The target is a bacterial protein known as Phage-related protein.

Target sequence: MKWSITFYNVNVQQEIRSWPVGIHADFLRLVQLLEEFGMDLRMPHSRAMGKGLFELRCKGSEGIGRAFYCTVKGQNIVILHSFIKKTQETPAKELRTAQKRLKEVKNG

Starting minibinder sequence: QSEKLRRKAYIAVQYLVSKFGKPKKAYNYIKKKSKKEQKDYKRFVKIGIKLLKRSRDEFYAKLIKALIKFLKELKKLL

Structure prediction before any mutation:
Amino acid sequence: MKWSITFYNVNVQQEIRSWPVGIHADFLRLVQLLEEFGMDLRMPHSRAMGKGLFELRCKGSEGIGRAFYCTVKGQNIVILHSFIKKTQETPAKELRTAQKRLKEVKNG
Amino acid sequence: QSEKLRRKAYIAVQYLVSKFGKPKKAYNYIKKKSKKEQKDYKRFVKIGIKLLKRSRDEFYAKLIKALIKFLKELKKLL
Repeated sequence: MKWSITFYNVNVQQEIRSWPVGIHADFLRLVQLLEEFGMDLRMPHSRAMGKGLFELRCKGSEGIGRAFYCTVKGQNIVILHSFIKKTQETPAKELRTAQKRLKEVKNG
Repeated sequence: QSEKLRRKAYIAVQYLVSKFGKPKKAYNYIKKKSKKEQKDYKRFVKIGIKLLKRSRDEFYAKLIKALIKFLKELKKLL
């Protein structure tokens, strides 16, 4: 295992644990790919959002989940924020939360 | 079982559960594949169940139980 994955806080962790089984299973699968490929993971699994923010694109039979993440020193990845996508658009609130947490993790 | 085979099996079973949601749908998908692919999926399902039963991961504990239940039903169909 090449990259380590951690969660910004327990609330992010609990949100993902609450996901429907299919979406949560896809998160587990994509995290394993992320652990192997890190920064080389690309669409359709991951999307670069700019400024060092990335989006893990989880999809199950129940719908779509998103997990924003960043990389930190020592081949570590932090899952910053997660949500179930209810509309075609990512709500600006979710992106703002992830961007705020990115800044905290990178500065702190 | 080699580490590479175990990893491949683990990822494959997560995909089946995530994509199809129900064992019968996953079975119908597998039955349309070549005989070689069907044998591979049978092998992956057996390996996946074994690996999931040994897991002690607290974060994924609820998911792991659901995955095992799904895969045991799929194994019966295969």

The structures and binding effects described here may be plausible, but all are computed rather than measured.

## Design 1

A12→E/F59→D is inferior by the score to the starting sequence, our first template. Binder A12 has no stable contact, whereas F59 reaches from a loop to target F7, Q13, I16, R17 and F27. The variant cannot be placed reliably, but trading that ring for a short, charged side chain in a partly nonpolar patch is the likelier cause.

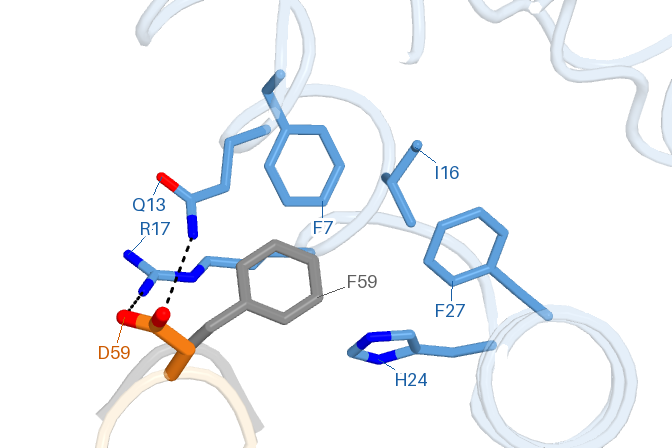
F59→D near target F7, I16, R17 and F27, with the old side chain gray, the new one orange and target residues blue. Dashes in these pictures mark polar contacts in a single prediction; the description keeps to bonds found in a majority of the models.

## Design 2

With G21→I/F59→M/L63→E/A66→L, the design is far inferior by the score. Its position on the target is uncertain. In the template, L63 on binder helix 4 rests against target V21, H24, A25 and L28. Burying glutamate there would probably be costly, though any of the four changes could contribute.

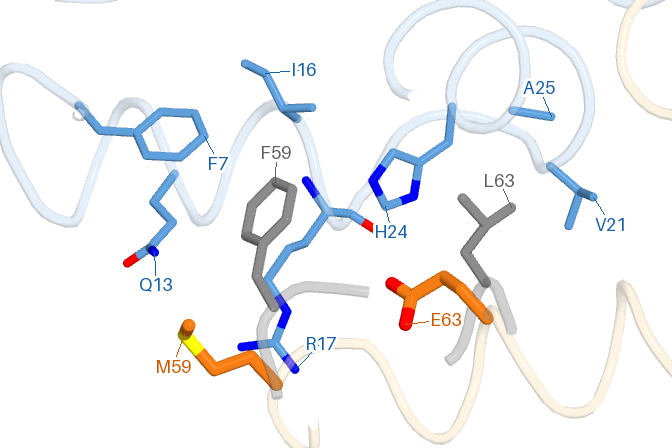
F59→M/L63→E overlaid on the template's pose, near target R17, V21, H24 and A25.

## Design 3

F59→L/Y60→I comes out far inferior by the score. Both aromatic rings leave the binder loop, including Y60, which lies against target H24, F27 and L28. Two smaller aliphatic groups may cover this patch poorly, but there is no trustworthy model of the complex to check.

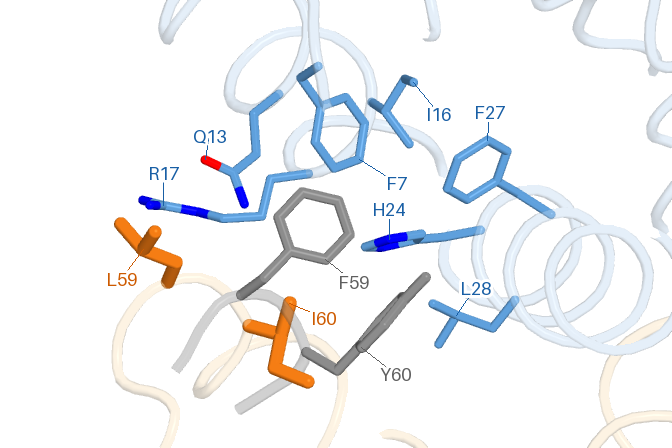
F59→L/Y60→I beside target F7, R17, H24, F27 and L28.

## Design 4

By the score, R7→K/I11→L/F20→V/L67→S is far inferior. On the template's first helix, R7 forms a salt bridge with target E36 and I11 leans on target R29; binder F20 and L67 only graze the target. No convincing binding mode emerges. Serine at 67 might also weaken the binder's own packing, but the causes cannot be separated.

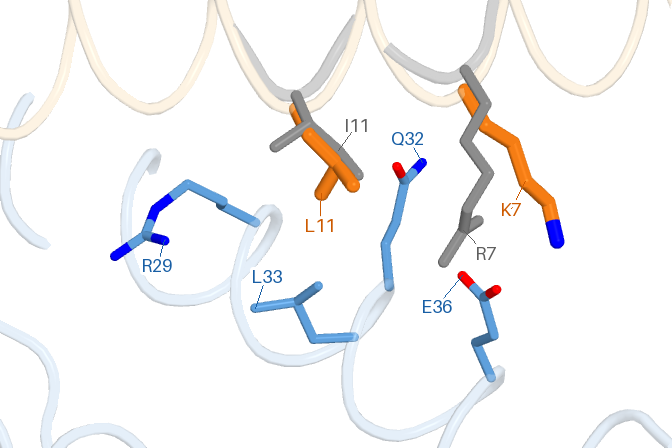
R7→K/I11→L with target R29, Q32, L33 and E36.

## Design 5

Q14→Y/V17→L is far superior by the score and becomes the template. On binder helix 1, position 14 gives up hydrogen bonds to target Q32 and the R29 backbone, and lays a ring across A25, L28 and R29. Binder L17 settles against target A25, which valine only brushed. Better nonpolar coverage of this target helix probably outweighs the lost bonds, although neither change is tested alone. Binder R7 also switches its salt bridge from target E36 to E35.

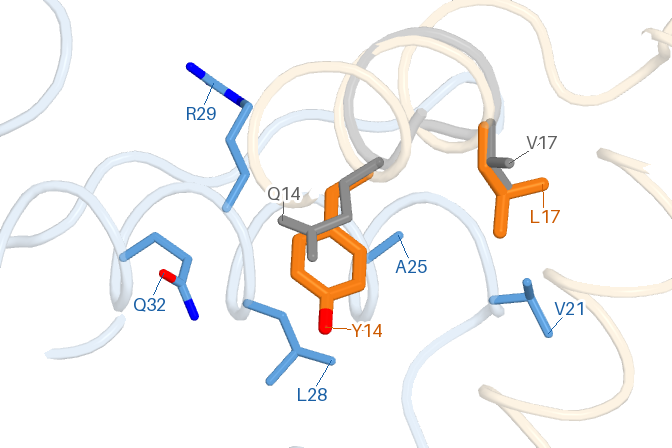
Q14→Y/V17→L with target V21, A25, L28, R29 and Q32.

## Design 6

S18→G/K19→Q proves superior by the score, and both changes carry forward. Near the end of binder helix 1, glycine loses serine's packing against target G22, A25 and D26 but keeps the backbone hydrogen bond with target S61. Binder Q19 bonds to the backbone of target K59, where lysine had little contact. That bond, or removing a positive charge near a target lysine, may explain the gain.

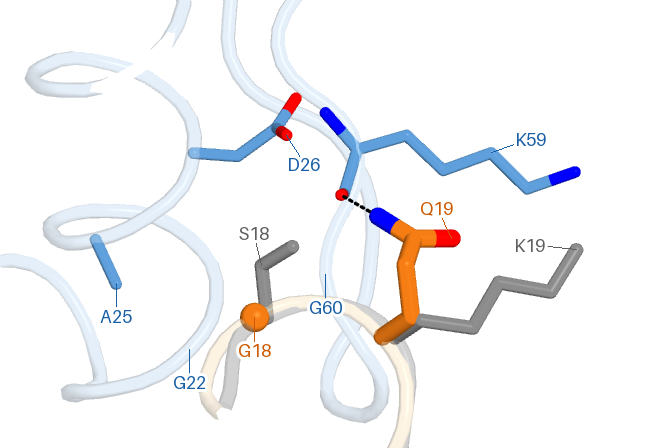
S18→G/K19→Q near target G22, A25, D26, K59 and G60.

## Design 7

The pair R7→K/Y10→L is inferior by the score. Binder R7 hydrogen-bonds to target Q32 and pairs with E35, while lysine hardly engages either. Leucine also loses binder Y10's contact with target Q32. Charge alone seems not to reproduce the bonding of arginine's broad guanidinium group, though the missing ring may matter as much.

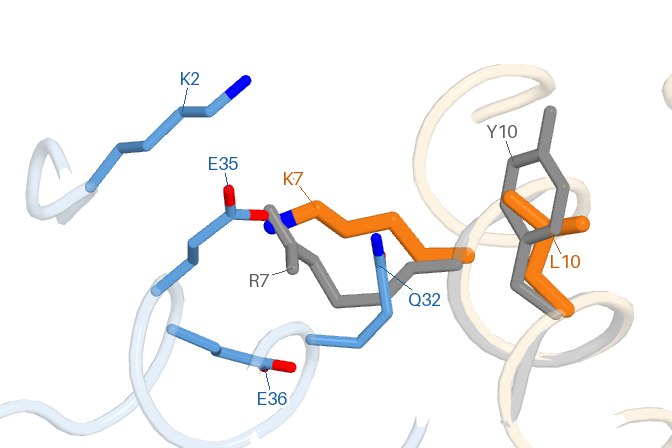
R7→K/Y10→L beside target K2, Q32, E35 and E36.

## Design 8

F59→L/A66→G is about level by the score, so the template stays. Leucine keeps the binder loop against target Q13 and R17, and glycine loses only a faint touch on target V21. Position 59 apparently needs no ring here, which suggests that design 3 suffers from Y60→I, the combination, or its earlier template.

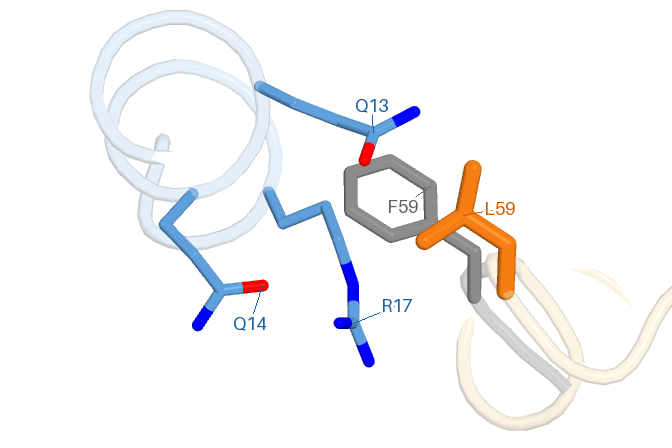
F59→L with target Q13, Q14 and R17.

## Design 9

E3→L/G18→N is far inferior by the score. Leucine cannot keep binder E3's salt bridge with target K2, but design 8 loses that bridge at no evident cost. Suspicion therefore falls on binder position 18, whose backbone bonds to target S61. Asparagine may crowd this close approach, though the variant has no dependable pose.

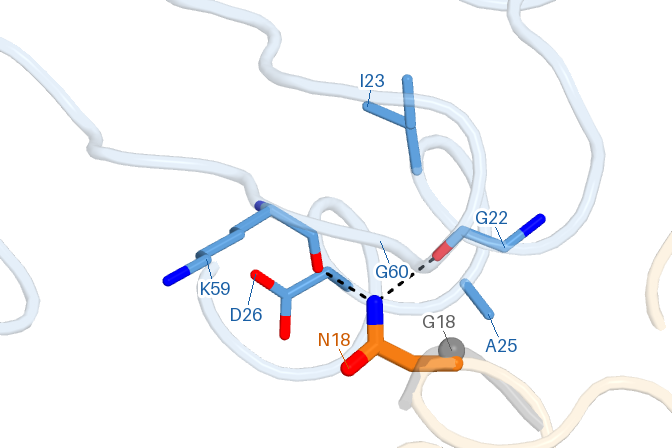
G18→N among target G22, A25, D26, K59 and G60.

## Design 10

By the score, I11→Q/Y60→W roughly ties with the template and is not kept. Binder Q11 still lies against target Q32 and L33, adding hydrogen bonds to Q32 and the R29 backbone. Binder W60 leaves target L28 and reaches F7, I16 and R17. The new contacts bring no net benefit, perhaps because others rearrange, including those of binder R7.

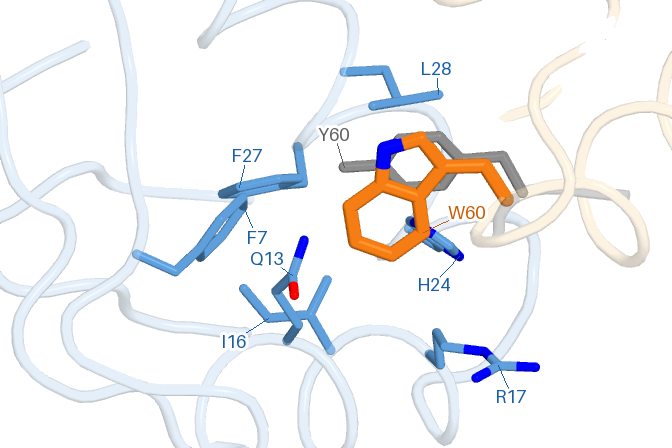
Y60→W near target F7, I16, R17, H24 and L28.

## Design 11

Y14→I/Q19→D leaves the design far inferior by the score. With no reliable complex, the explanation rests on the template. Isoleucine probably cannot span target L28, R29 and Q32 as tyrosine does, and aspartate is shorter than the glutamine that bonds to the target K59 backbone and lacks its donor group.

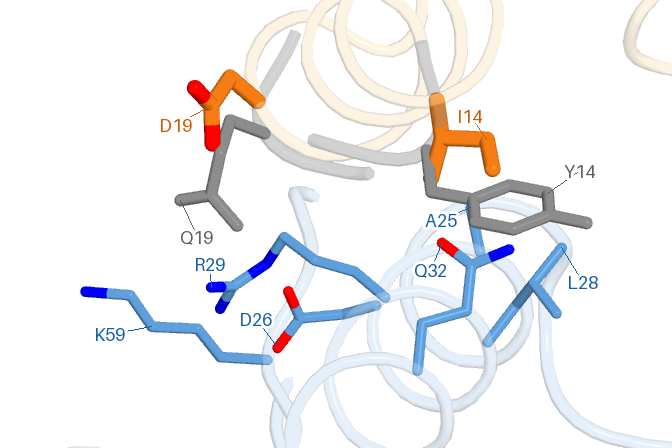
Y14→I/Q19→D with target L28, R29, Q32 and K59.

## Design 12

G18→Q/F59→W is also far inferior by the score. Both binder side chains grow, and the docking becomes uncertain. Glutamine could disrupt the backbone bond to target S61, consistent with design 9, although tryptophan may also fit poorly beside target Q13 and R17.

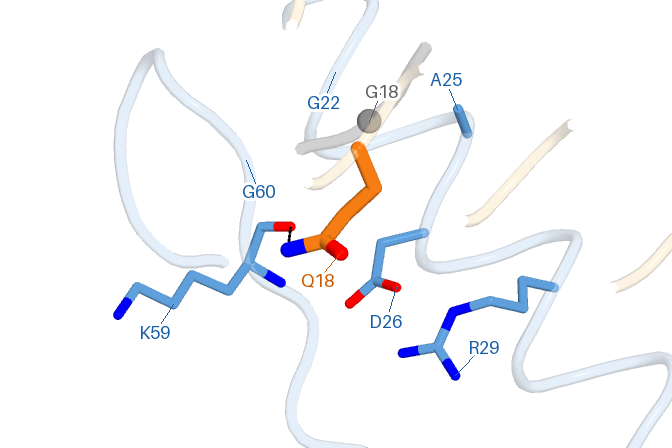
G18→Q near target G22, A25, D26, R29 and K59.

## Design 13

Together, R7→N/G18→S/F20→Y/F59→D are inferior by the score. Binder N7 loses arginine's bonds to target Q32 and E35, a plausible cause. The restored S18 fits, keeping the bond to target S61 and adding one to D26, while binder Y20 makes no lasting contact. Binder D59 forms a salt bridge with target R17, but the added polar contacts do not rescue the set.

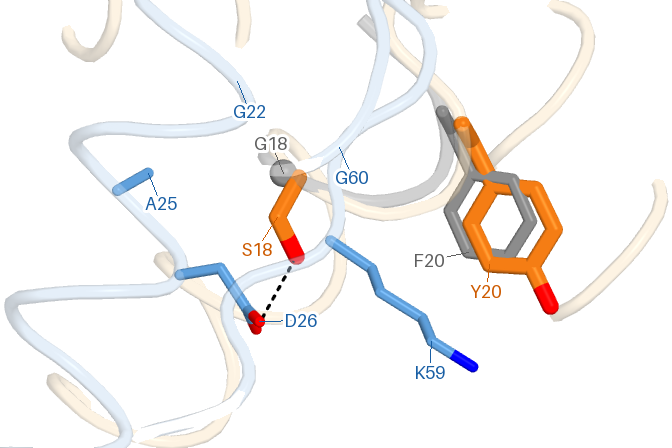
G18→S/F20→Y beside target G22, A25, D26, K59 and G60.

## Design 14

S55→N/E58→K/Y60→D/K72→E is superior by the score and becomes the template. Of the new binder residues, only D60 steadily touches the target, at R17 and H24. Its negative charge may suit that arginine, although no salt bridge is modelled. Meanwhile binder F59 moves from target Q13 and R17 to L28, and binder K62 bonds to the backbone of target W19. The gain could come from this rearrangement or indirectly from the other three changes.

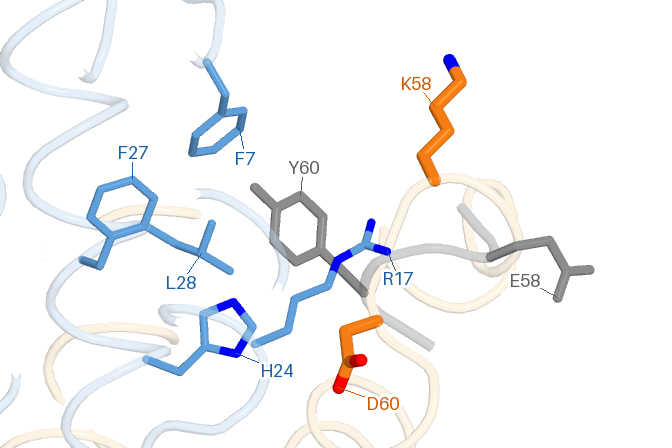
E58→K/Y60→D with target F7, R17, H24, F27 and L28.

## Design 15

By the score, G18→Y/F59→Y is far inferior. The variant finds no well-defined placement. Binder F59, now against target L28, gains only a hydroxyl, whereas position 18 gains a whole ring beside its backbone bond to target S61. Crowding there again seems the better explanation.

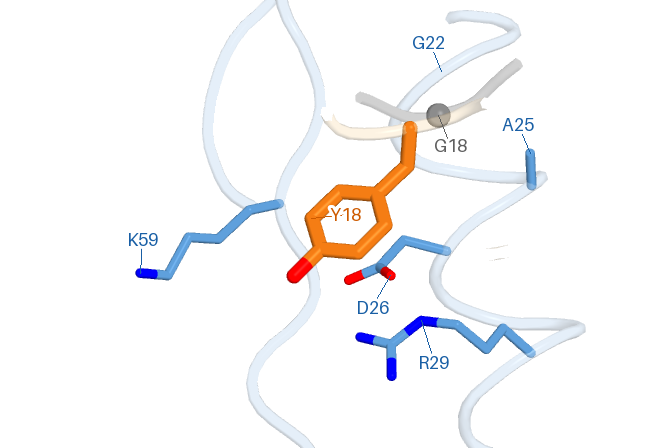
G18→Y among target G22, A25, D26, R29 and K59.

## Design 16

E3→W/Y10→N/D60→A/L63→M ends up far inferior by the score. Binder W3 has no stable contact, N10 only skims target Q32, A60 loses target R17, and M63 loses target L28. The binder's R7 salt bridge shifts from target E35 to E36, and its K62 bond to target W19 disappears. Several modest losses probably add up.

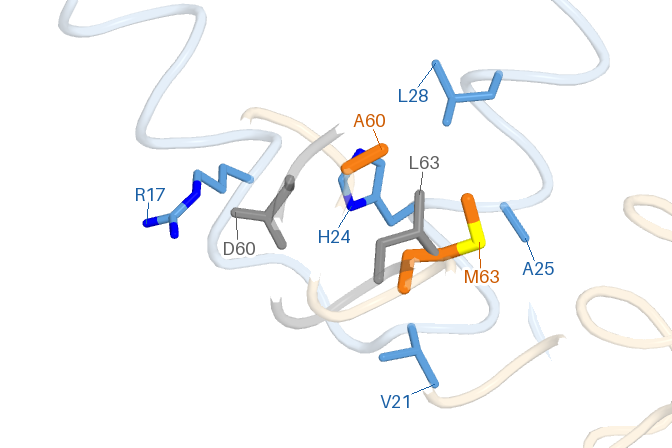
D60→A/L63→M near target R17, V21, H24, A25 and L28.

## What the predictions favor

Design 14 is the best overall, far superior to the start by the score and with a confidently predicted interface. It carries Q14→Y/V17→L/S18→G/K19→Q/S55→N/E58→K/Y60→D/K72→E.

Final sequence: QSEKLRRKAYIAVYYLLGQFGKPKKAYNYIKKKSKKEQKDYKRFVKIGIKLLKRNRDKFDAKLIKALIKFLEELKKLL

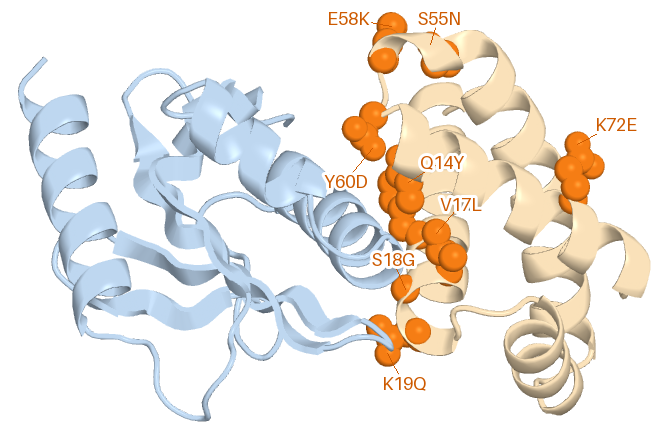
The final complex, with the target pale blue, the binder pale orange and side chains that differ from the start as orange spheres.

The predictions favor nonpolar coverage of the target helix around V21, A25 and L28, using an aromatic ring at binder position 14 and leucines at 17 and 63. At one edge, binder R7 and Y10 engage target Q32, with the arginine also reaching a glutamate. At the other, they favor glycine or serine at binder position 18 for the backbone bond to target S61, with glutamine at 19.

The binder loop is more permissive: 59 accepts phenylalanine or leucine, and 60 accepts tyrosine, tryptophan or, in the best design, aspartate. Since changes always come in groups, these preferences are inferences. For predicted binding, avoid anything larger than serine at binder position 18, a charge at 63, replacing R7, or removing the rings at 10 and 14.